How does an antibody grip a surface with so little grease on it? This site, on a DUF4397 domain-containing protein from Pseudomonadota, is a patch of strands and loops rich in threonine and asparagine, with scattered charges and only a few hydrophobic side chains. A binder has to compete with water for most of it.

Target: MNNPFANRSPSLSGPATDMLPVTPSDTVDLSKVAVALYIETGGNLSFVTVTGETRNIQVADFTILPVGATRVLNMGTTASGIHALTVN

Starting antibody Fv: VH: QITLKESGPTLVKPTQTLTLTCSFSGFSLSNGQTAVGWIRQPPGKALEWLALIFQNDHKIHTTSLKTRLTISKDTSKNQVVLTMTNMDPVDTATYYCARPGHGFSPNLELTFIWGQGTTVTVSS VL: ELVLTQPPSVSAAPGQKVTISCSGSSSNSDLAGVSWYQQLPGTAPKLLIYQDDQRPSGIPDRFSGSKSGTSATLGITGLQTGDEADYYCGTTPQGGSVGVFGGGTELTVL

The two are predicted to dock like this:
């Protein structure tokens, strides 16, 4: 079986290559910049975009949020099961 | 510069409802960058968060007072309103409006701002 | 529920150093994003330290913060009589609660 990701540069327009669990933090950035967030259990989501803007939104269960993010904030976040989709 | 100012009654009788208004300037809730909330301090005692409201109308209340607290905003007036029902003498405190801080915007140097506070006495 | 414990009082002579501790209740969660506030008598609290160890503009470097696991420490060097105040730590628990404050520490400069 061929690995279509082998010997290719990562693409921001293609599938993410990994999915990392997120613990919300008001002080610590994500270990890798997310190209999208997955939210298993909905609620309020507070996060910082790659352009430095802080956003607060309501999200539904099983949401894929296709926004580049550097931090998921603890204050204000009631959503859970949050994962950062990343490219390598 | 950023300011917050509390207004409302300074004397309330037991069982009455307290309504406090926070008027703020130098920032807006309409842009999604912050929240505004209320903290109280009984005389000689520690600070206690009460409630917080975000630009998307998401609200957080302290669990012990959740059934007594209502928080709302008027974004066009830059105001946040706290209502607390069934006041009791133990609720006598200085009430502060505040913009909670750090992590809401990584580009802000000062993120936690306090109002001057308003002292509310609950007495017969 | 998270409880932050501070000593009720500390004291030291002018020019000396003092530290004020802030301990979280026993849990499997570390403290994160600890802030420290100074409250002079009859005034609103003032932010001294945020994000465990950062100073806002205008706070002198004789105020410092540190954190290790479930404990945080405010350090004040070169004590002045104007530093007599109550000092509070604060943090936000996980899971969308409002923040919590420690019980406060009264600093006396003798």
């Amino acid at each position: 079986m061929n690995n279509p990701f082998a010997n290719r540069s990562p693409s921001l327009s293609g599938p993410a290559t990994d999915m990392l669990p997120v613990t919300p933090s008001d002080t610590v950035d994500l270990s890798k910049v997310a190209v999208a967030l997955y939210i298993e259990t909905g609620g309020n989501l507070s996060f910082v975009t790659v352009t430095g803007e802080t956003r607060n939104i309501q999200v539904a269960d099983f949401t894929i949020l296709p926004v580049g993010a550097t931090r998921v904030l603890n204050m204000g976040t009631t959503a859970s099961g949050i994962h950062a989709l990343t490219v390598n | 510069q950023i300011t917050l100012k509390e207004s409302g009654p300074t004397l309330v009788k037991p069982t009455q409802t307290l309504t406090l208004t926070c008027s703020f300037s130098g920032f807006s809730l309409s842009n999604g960058q912050t929240a505004v909330g209320w903290i109280r301090q009984p005389p000689g005692k520690a600070l206690e968060w009460l409630a917080l409201i975000f630009q998307n109308d998401h609200k957080i209340h302290t669990t012990s007072l959740k059934t007594r607290l209502t928080i709302s905003k008027d974004t066009s007036k830059n105001q946040v309103v706290l209502t607390m029902t069934n006041m009791d003498p133990v609720d006598t405190a200085t009430y502060y409006c505040a913009r909670p801080g750090h992590g809401f915007s990584p580009n802000l140097e000062l993120t936690f701002i306090w109002g001057q506070g308003t002292t509310v006495t609950v007495s017969s | 529920e998270l409880v932050l414990t501070q000593p009720p009082s500390v004291s030291a002579a002018p020019g000396q150093k003092v530290t004020i501790s802030c301990s979280g209740s026993s849990s499997n969660s570390d403290l994160a994003g600890v802030s420290w506030y100074q409250q002079l008598p009859g005034t609103a609290p003032k932010l001294l330290i945020y994000q465990d160890d950062q100073r806002p503009s205008g706070i002198p470097d004789r105020f410092s913060g540190s954190k290790s696991g479930t404990s945080a420490t405010l350090g004040i060097t070169g004590l002045q009589t104007g530093d007599e105040a109550d000092y509070y730590c604060g943090t936000t628990p996980q899971g969308g609660s409002v923040g919590v404050f420690g019980g406060g520490t009264e600093l006396t400069v003798l």

Every structure and every change in binding here is a prediction, with no measurement behind it. Residues are numbered sequentially along each chain, and the antibody's are marked VH or VL. Each mutant is built on the best design so far, the incumbent, and compared with it.

## VH 54, VH 60 and VL 51

What happens with F to Q at VH position 54, I to Q at VH position 60 and Q to Y at VL position 51?

Result: The trio is predicted to be harmful. In the incumbent, VH F54 rests against target N56 and G76, VH I60 grazes target G76, and VL Q51 meets target T27. Losing the aromatic ring may matter, but the mutant cannot be placed reliably.

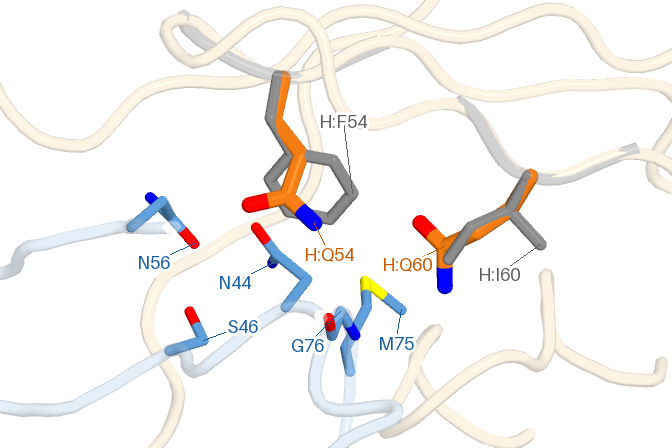
F to Q at VH 54 and I to Q at VH 60, overlaid on the incumbent's pose, with old side chains gray, new ones orange and target residues including N56 and G76 blue. Only one of the repeated predictions is pictured each time, with dashes for its possible hydrogen bonds; the text counts only contacts that most of the models share.

## Two loop glycines

Is there room for G to E at VH position 32 and G to Y at VL position 96?

Result: These swaps are predicted to be harmful. VH G32 skims target T54, R55 and N56, while VL G96 skims target T77 and T78. Crowding is plausible, though there is no trustworthy pose to confirm it.

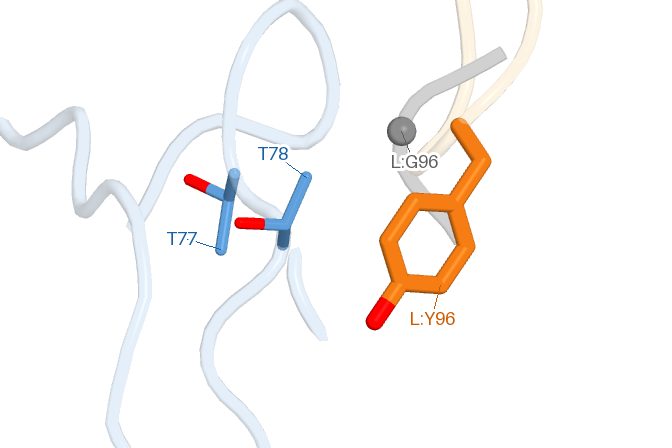
G to Y at VL 96, with target T77 and T78.

## VH 104 and VL 32

What about F to S at VH position 104 with A to E at VL position 32?

Result: Predicted to be helpful, this mutant becomes the incumbent. VH F104 has no stable contact, whereas serine lightly touches target V48, T54 and R71. VL A32 only brushes target T27, but glutamate hydrogen-bonds to target S25 and the D26 backbone, despite that aspartate's like charge. Either swap could be responsible.

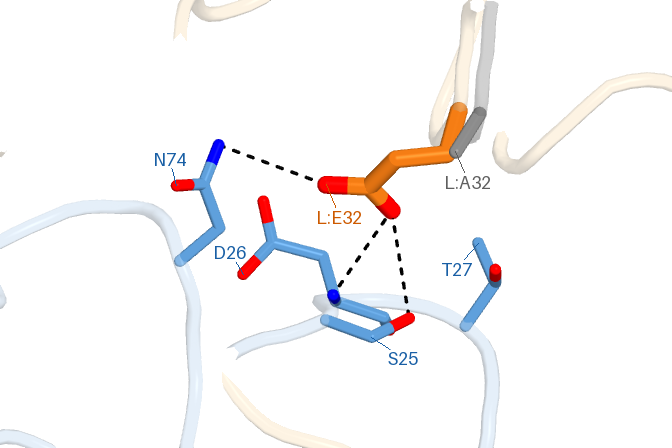
A to E at VL 32, with target S25, D26 and T27.

## An acid in CDR-H3

How does G to D at VH position 103 fare?

Result: It is predicted to be very harmful. The glycine lies just within reach of target T54 and L73, and the mutant has no dependable pose. In this version of the loop, aspartate may cost flexibility or put charge too near the leucine.

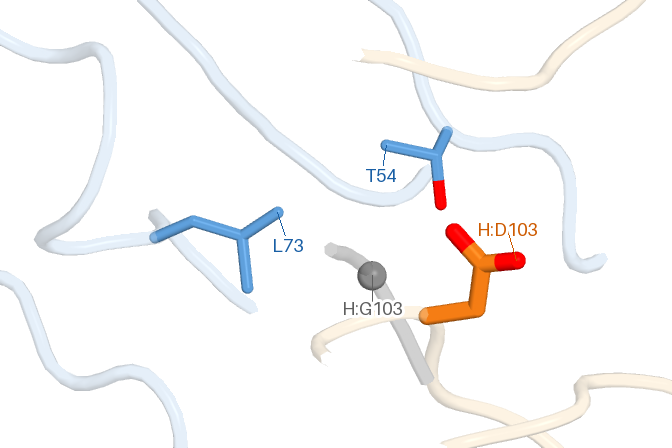
G to D at VH 103, with target T54 and L73.

## Three positive charges

Does the site accept F to K at VH position 54, N to R at VH position 56 and G to K at VL position 33?

Result: The combination is predicted to be very harmful. It replaces a ring lying on target M75 and G76, an amide hydrogen-bonded to target N44 and the N56 backbone, and a glycine beside target T27. Long cations probably imitate these poorly, although their placement is uncertain.

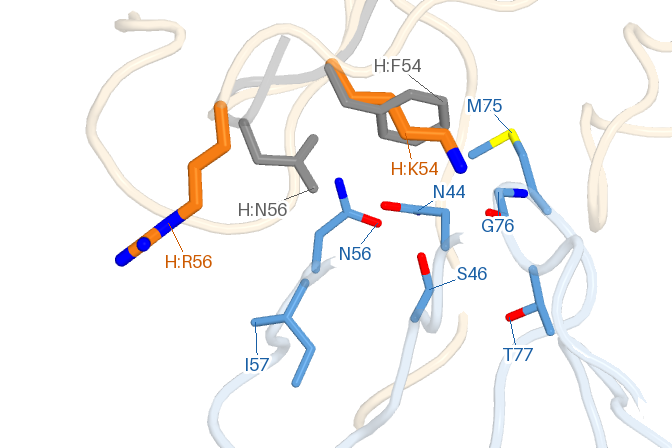
N to R at VH 56 and F to K at VH 54, overlaid on the incumbent's pose, with target N44, N56, M75 and G76.

## VH 56, 102 and 105

What comes of three VH swaps: N to H at position 56, H to R at position 102 and S to L at position 105?

Result: Together they are predicted to be harmful. VH H56 still bonds to target N44 but loses the target N56 backbone. VH R102 trades packing against target L73 for bonds to target S46 and the M75 backbone, and VH L105 adds only glancing contacts. New hydrogen bonds need not repay what they displace.

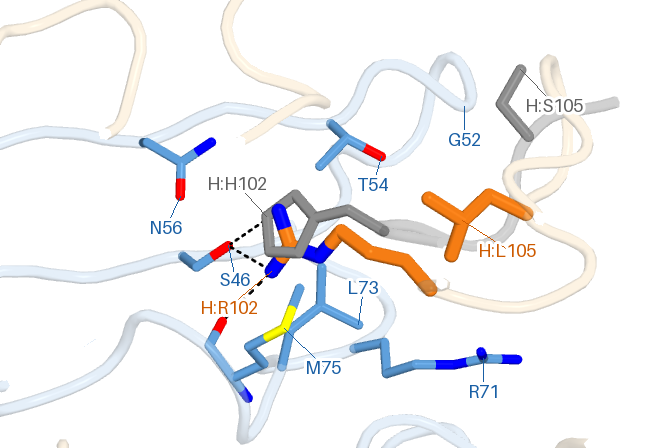
H to R at VH 102 and S to L at VH 105, with target S46, L73 and M75.

## VH 103, VH 104 and VL 51

What if G to D at VH position 103 comes with S to Q at VH position 104 and Q to N at VL position 51?

Result: This set is predicted to be harmful. The VH D103 backbone bonds to target R71, and VH Q104 leans on target V48. However, the shorter VL N51 loses a bond to the target D26 backbone, and VH H102 leaves target M75, losses that may outweigh the gains.

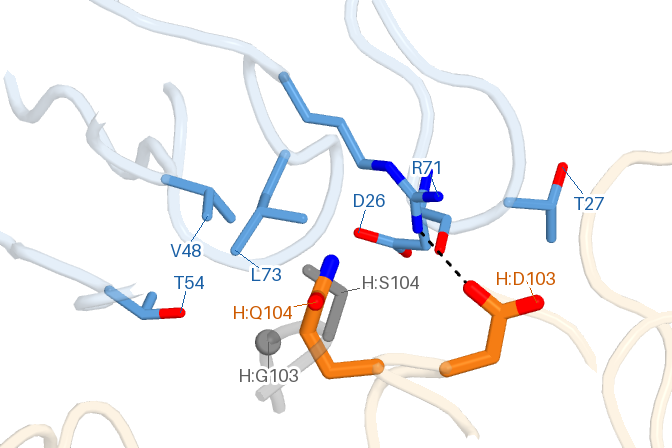
S to Q at VH 104 and G to D at VH 103, with target V48 and R71.

## Two glutamines

Do N to Q at VH position 56 and G to Q at VL position 95 fit?

Result: The pair is predicted to be very harmful. No reliable pose emerges, so explanations are tentative. An extra methylene could misalign the VH amide with target N44 and N56, while the VL glutamine could crowd target N74, T77 and T78, which the glycine skirts.

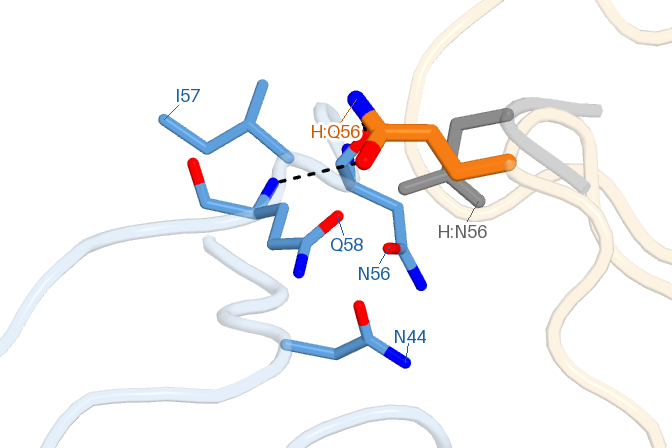
N to Q at VH 56, with target N44 and N56.

## Two histidines

How about Q to H at VH position 55 and E to H at VL position 32?

Result: This mutant is predicted to be very harmful. VH Q55 only grazes target N56 in the incumbent, so the VL E32 bonds to target S25 and D26 look like the greater sacrifice. The histidines' own contacts are unresolved.

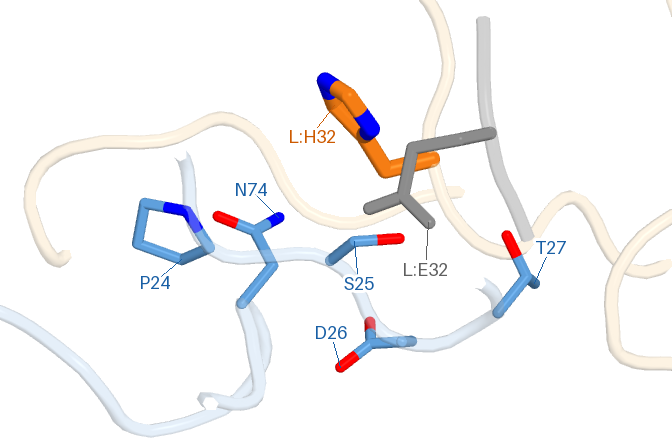
E to H at VL 32, with target S25, D26 and T27.

## VH 58, 100 and 103

Can VH take H to Y at position 58, P to I at position 100 and G to W at position 103?

Result: The set is predicted to be helpful, and all three swaps carry forward. VH Y58 extends its packing from target N44 to T78, VH I100 stays on target M75, and VH W103 merely brushes target T54. The pose shifts: VH Q33 gains bonds to target S46 and T54, while VL loses bonds to target S25 and N74. No single swap can claim the credit.

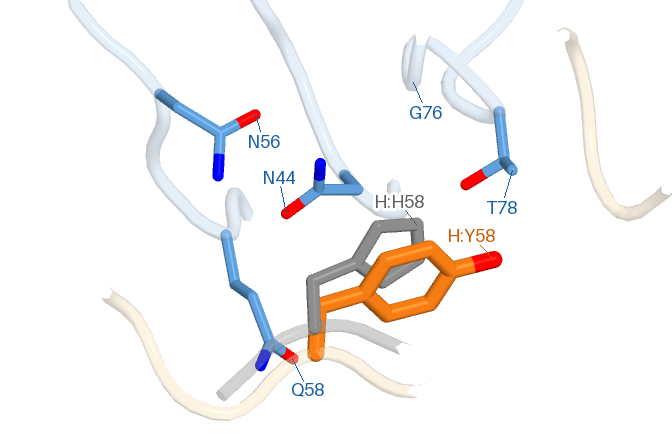
H to Y at VH 58, with target N44 and T78.

## VH 32, 101 and 108

What follows from G to R at position 32, G to L at position 101 and L to I at position 108, all in VH?

Result: They are predicted to be very harmful. The arginine presses against target R55, where repulsion is likely. In a shifted pose, VH 101 loses its light touch on target M75, VH 108 leaves target V48, and VH Q33 gives up target S46 and T54.

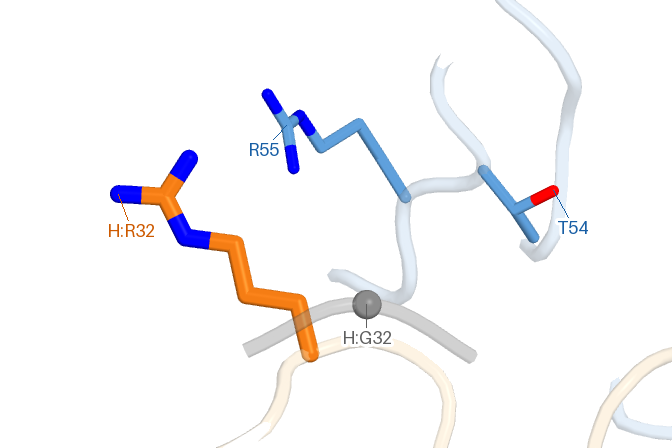
G to R at VH 32, with target T54 and R55.

## Arginine at VH 105

What does S to R at VH position 105 do alone?

Result: The swap is predicted to be helpful and joins the incumbent. Arginine keeps serine's backbone bond to target G52 and adds a salt bridge to target D29, a hydrogen bond to T70 and packing against V48. These apparently outweigh the like charge of nearby target R71.

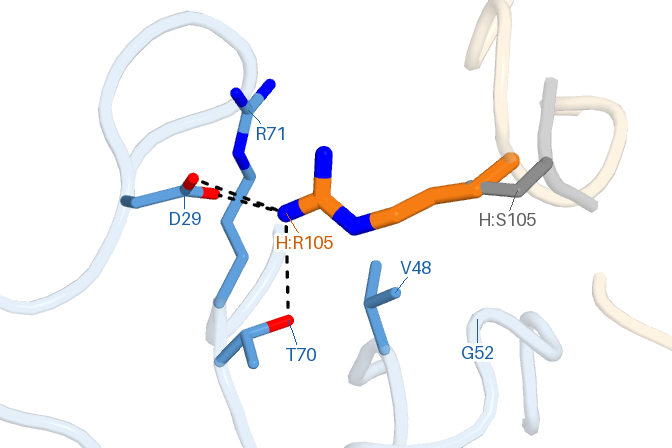
S to R at VH 105, with target D29, G52, T70 and R71.

## Isoleucine at VH 56

Can a hydrophobe serve, with N to I at VH position 56?

Result: It is predicted to be very harmful. Asparagine hydrogen-bonds to target N44 and N56, whereas isoleucine has no polar side-chain atoms and only grazes target Q58. This lone swap is the clearest sign that those bonds matter.

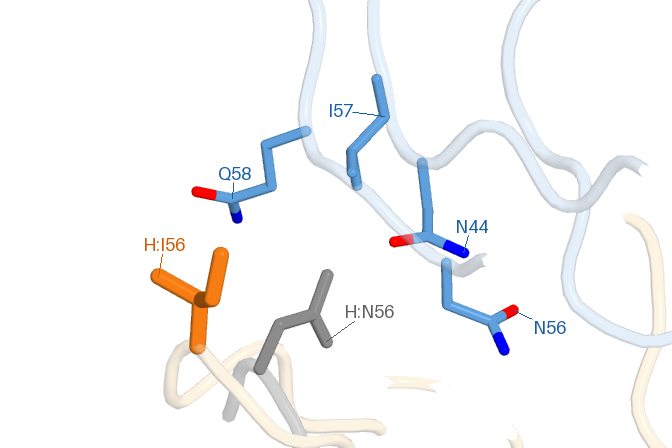
N to I at VH 56, with target N44, N56 and Q58.

## Back to VH 103

What about W to D at VH position 103?

Result: Aspartate is predicted to be helpful here, and it stays. Both side chains scarcely reach target T54, so direct contacts do not explain the gain. Unlike the earlier aspartate swaps, this one replaces tryptophan in an altered loop and pose, which may account for the difference.

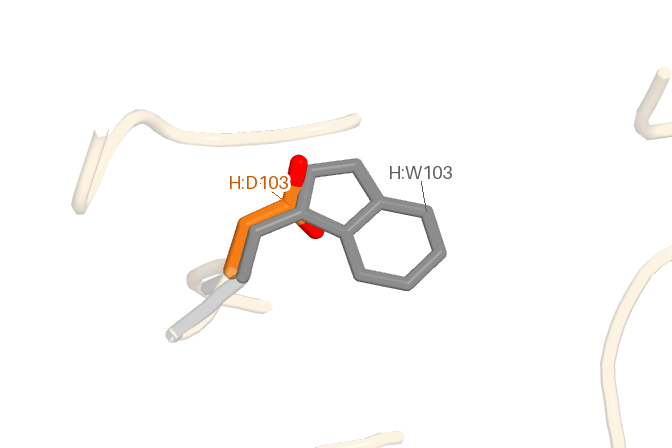
W to D at VH 103, with no target residue near enough to draw.

## Glycine at VH 110

Does L to G at VH position 110 matter?

Result: Removing this side chain is predicted to be very harmful. Only a faint contact with target M75 disappears directly, but VH Q33 also loses its bonds to target S46 and T54. The leucine may brace the binding loops.

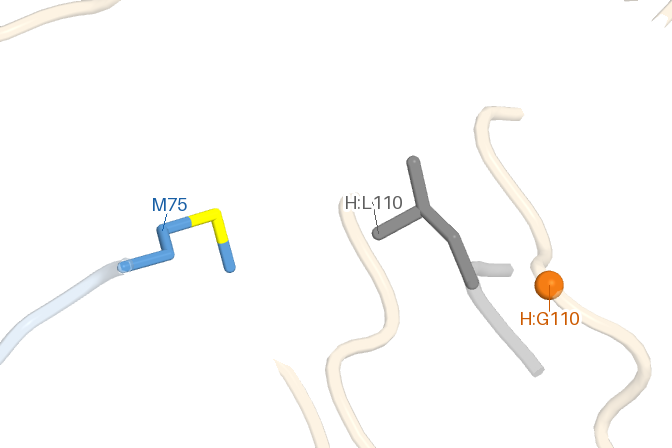
L to G at VH 110, with target M75.

## VH 33, VH 105 and VL 96

How do Q to W at VH position 33, R to Q at VH position 105 and G to S at VL position 96 combine?

Result: The mutant is predicted to be harmful. Tryptophan packs more broadly but drops a bond to the target M75 backbone. VH Q105 forfeits the links to target D29 and T70, a plausible cost, while VL S96 remains peripheral.

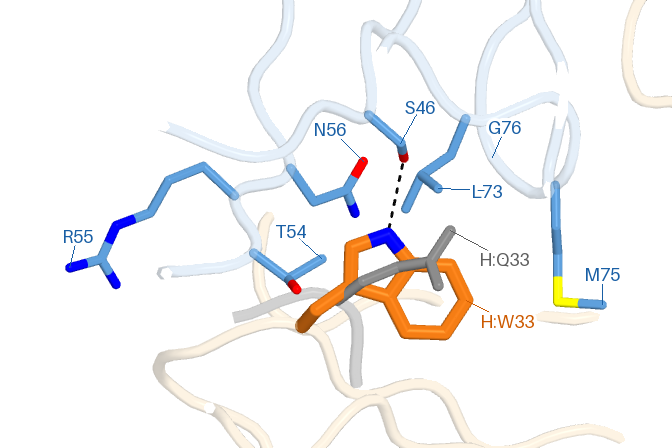
Q to W at VH 33, with target S46, T54, N56 and M75.

## Tyrosine at VH 32

Would a ring suit CDR-H1, through G to Y at VH position 32?

Result: Tyrosine is predicted to be harmful. It replaces glycine's light contacts with packing against target E53, but neighboring VH Q33 loses its bond to target S46 and its packing on M75. Every mutant enlarging this glycine fares worse, suggesting a need for smallness or flexibility.

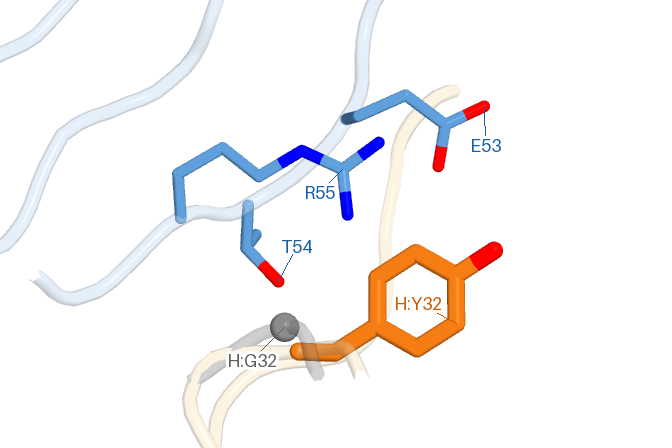
G to Y at VH 32, with target E53, T54 and R55.

## Phenylalanine at VL 92

What changes with T to F at VL position 92?

Result: The swap is predicted to be harmless but no improvement, so the incumbent stands. Where threonine brushes target M75, phenylalanine packs against it and makes a backbone bond to target N74. Losses elsewhere, including the VH Q33 bond to target T54, may cancel the gain.

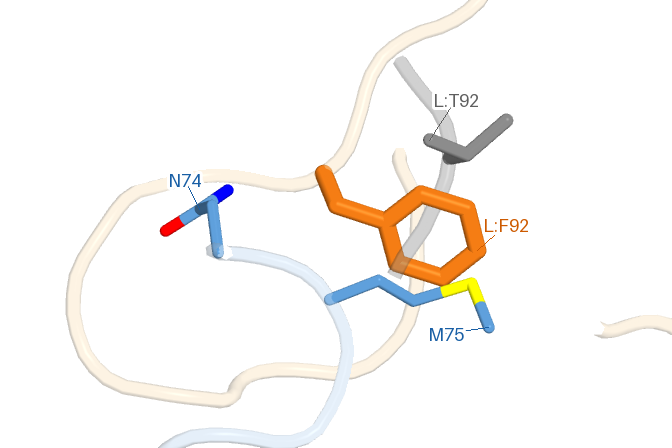
T to F at VL 92, with the old binder overlaid on the new pose beside target N74 and M75.

## What the predictions favor

The best design overall: VH: QITLKESGPTLVKPTQTLTLTCSFSGFSLSNGQTAVGWIRQPPGKALEWLALIFQNDYKIHTTSLKTRLTISKDTSKNQVVLTMTNMDPVDTATYYCARIGHDSRPNLELTFIWGQGTTVTVSS VL: ELVLTQPPSVSAAPGQKVTISCSGSSSNSDLEGVSWYQQLPGTAPKLLIYQDDQRPSGIPDRFSGSKSGTSATLGITGLQTGDEADYYCGTTPQGGSVGVFGGGTELTVL

It carries VH Y58, I100, D103, S104 and R105 plus VL E32, and is predicted to bind far better than the start.

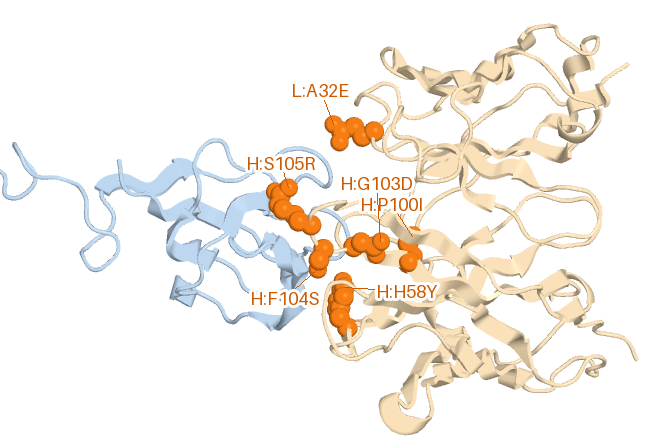
The final complex, with the target pale blue, the binder pale orange and side chains that differ from the start as orange spheres.

The predictions favor a small hydrophobic contact surrounded by well-placed polar groups. VH I100, VH H102 and VL P93 gather around target M75, while aromatic VH F54 and Y58 cover target N56, G76 and N44. Amides meet the polar strands: VH Q33 bonds to target S46, VH Q55 to target N56, and VH N56 to target N44 and N56. A long cation at VH 105 reaches target D29. Serine at VH 104 and glutamate at VL 32 are favored as a pair.

The models discourage replacing VH N56, enlarging VH G32, putting positive charge against target R55 and stripping the side chain from VH L110. A residue with little contact can still matter, and new packing seems a poor trade when it disturbs the hydrogen bonds around VH Q33 and N56.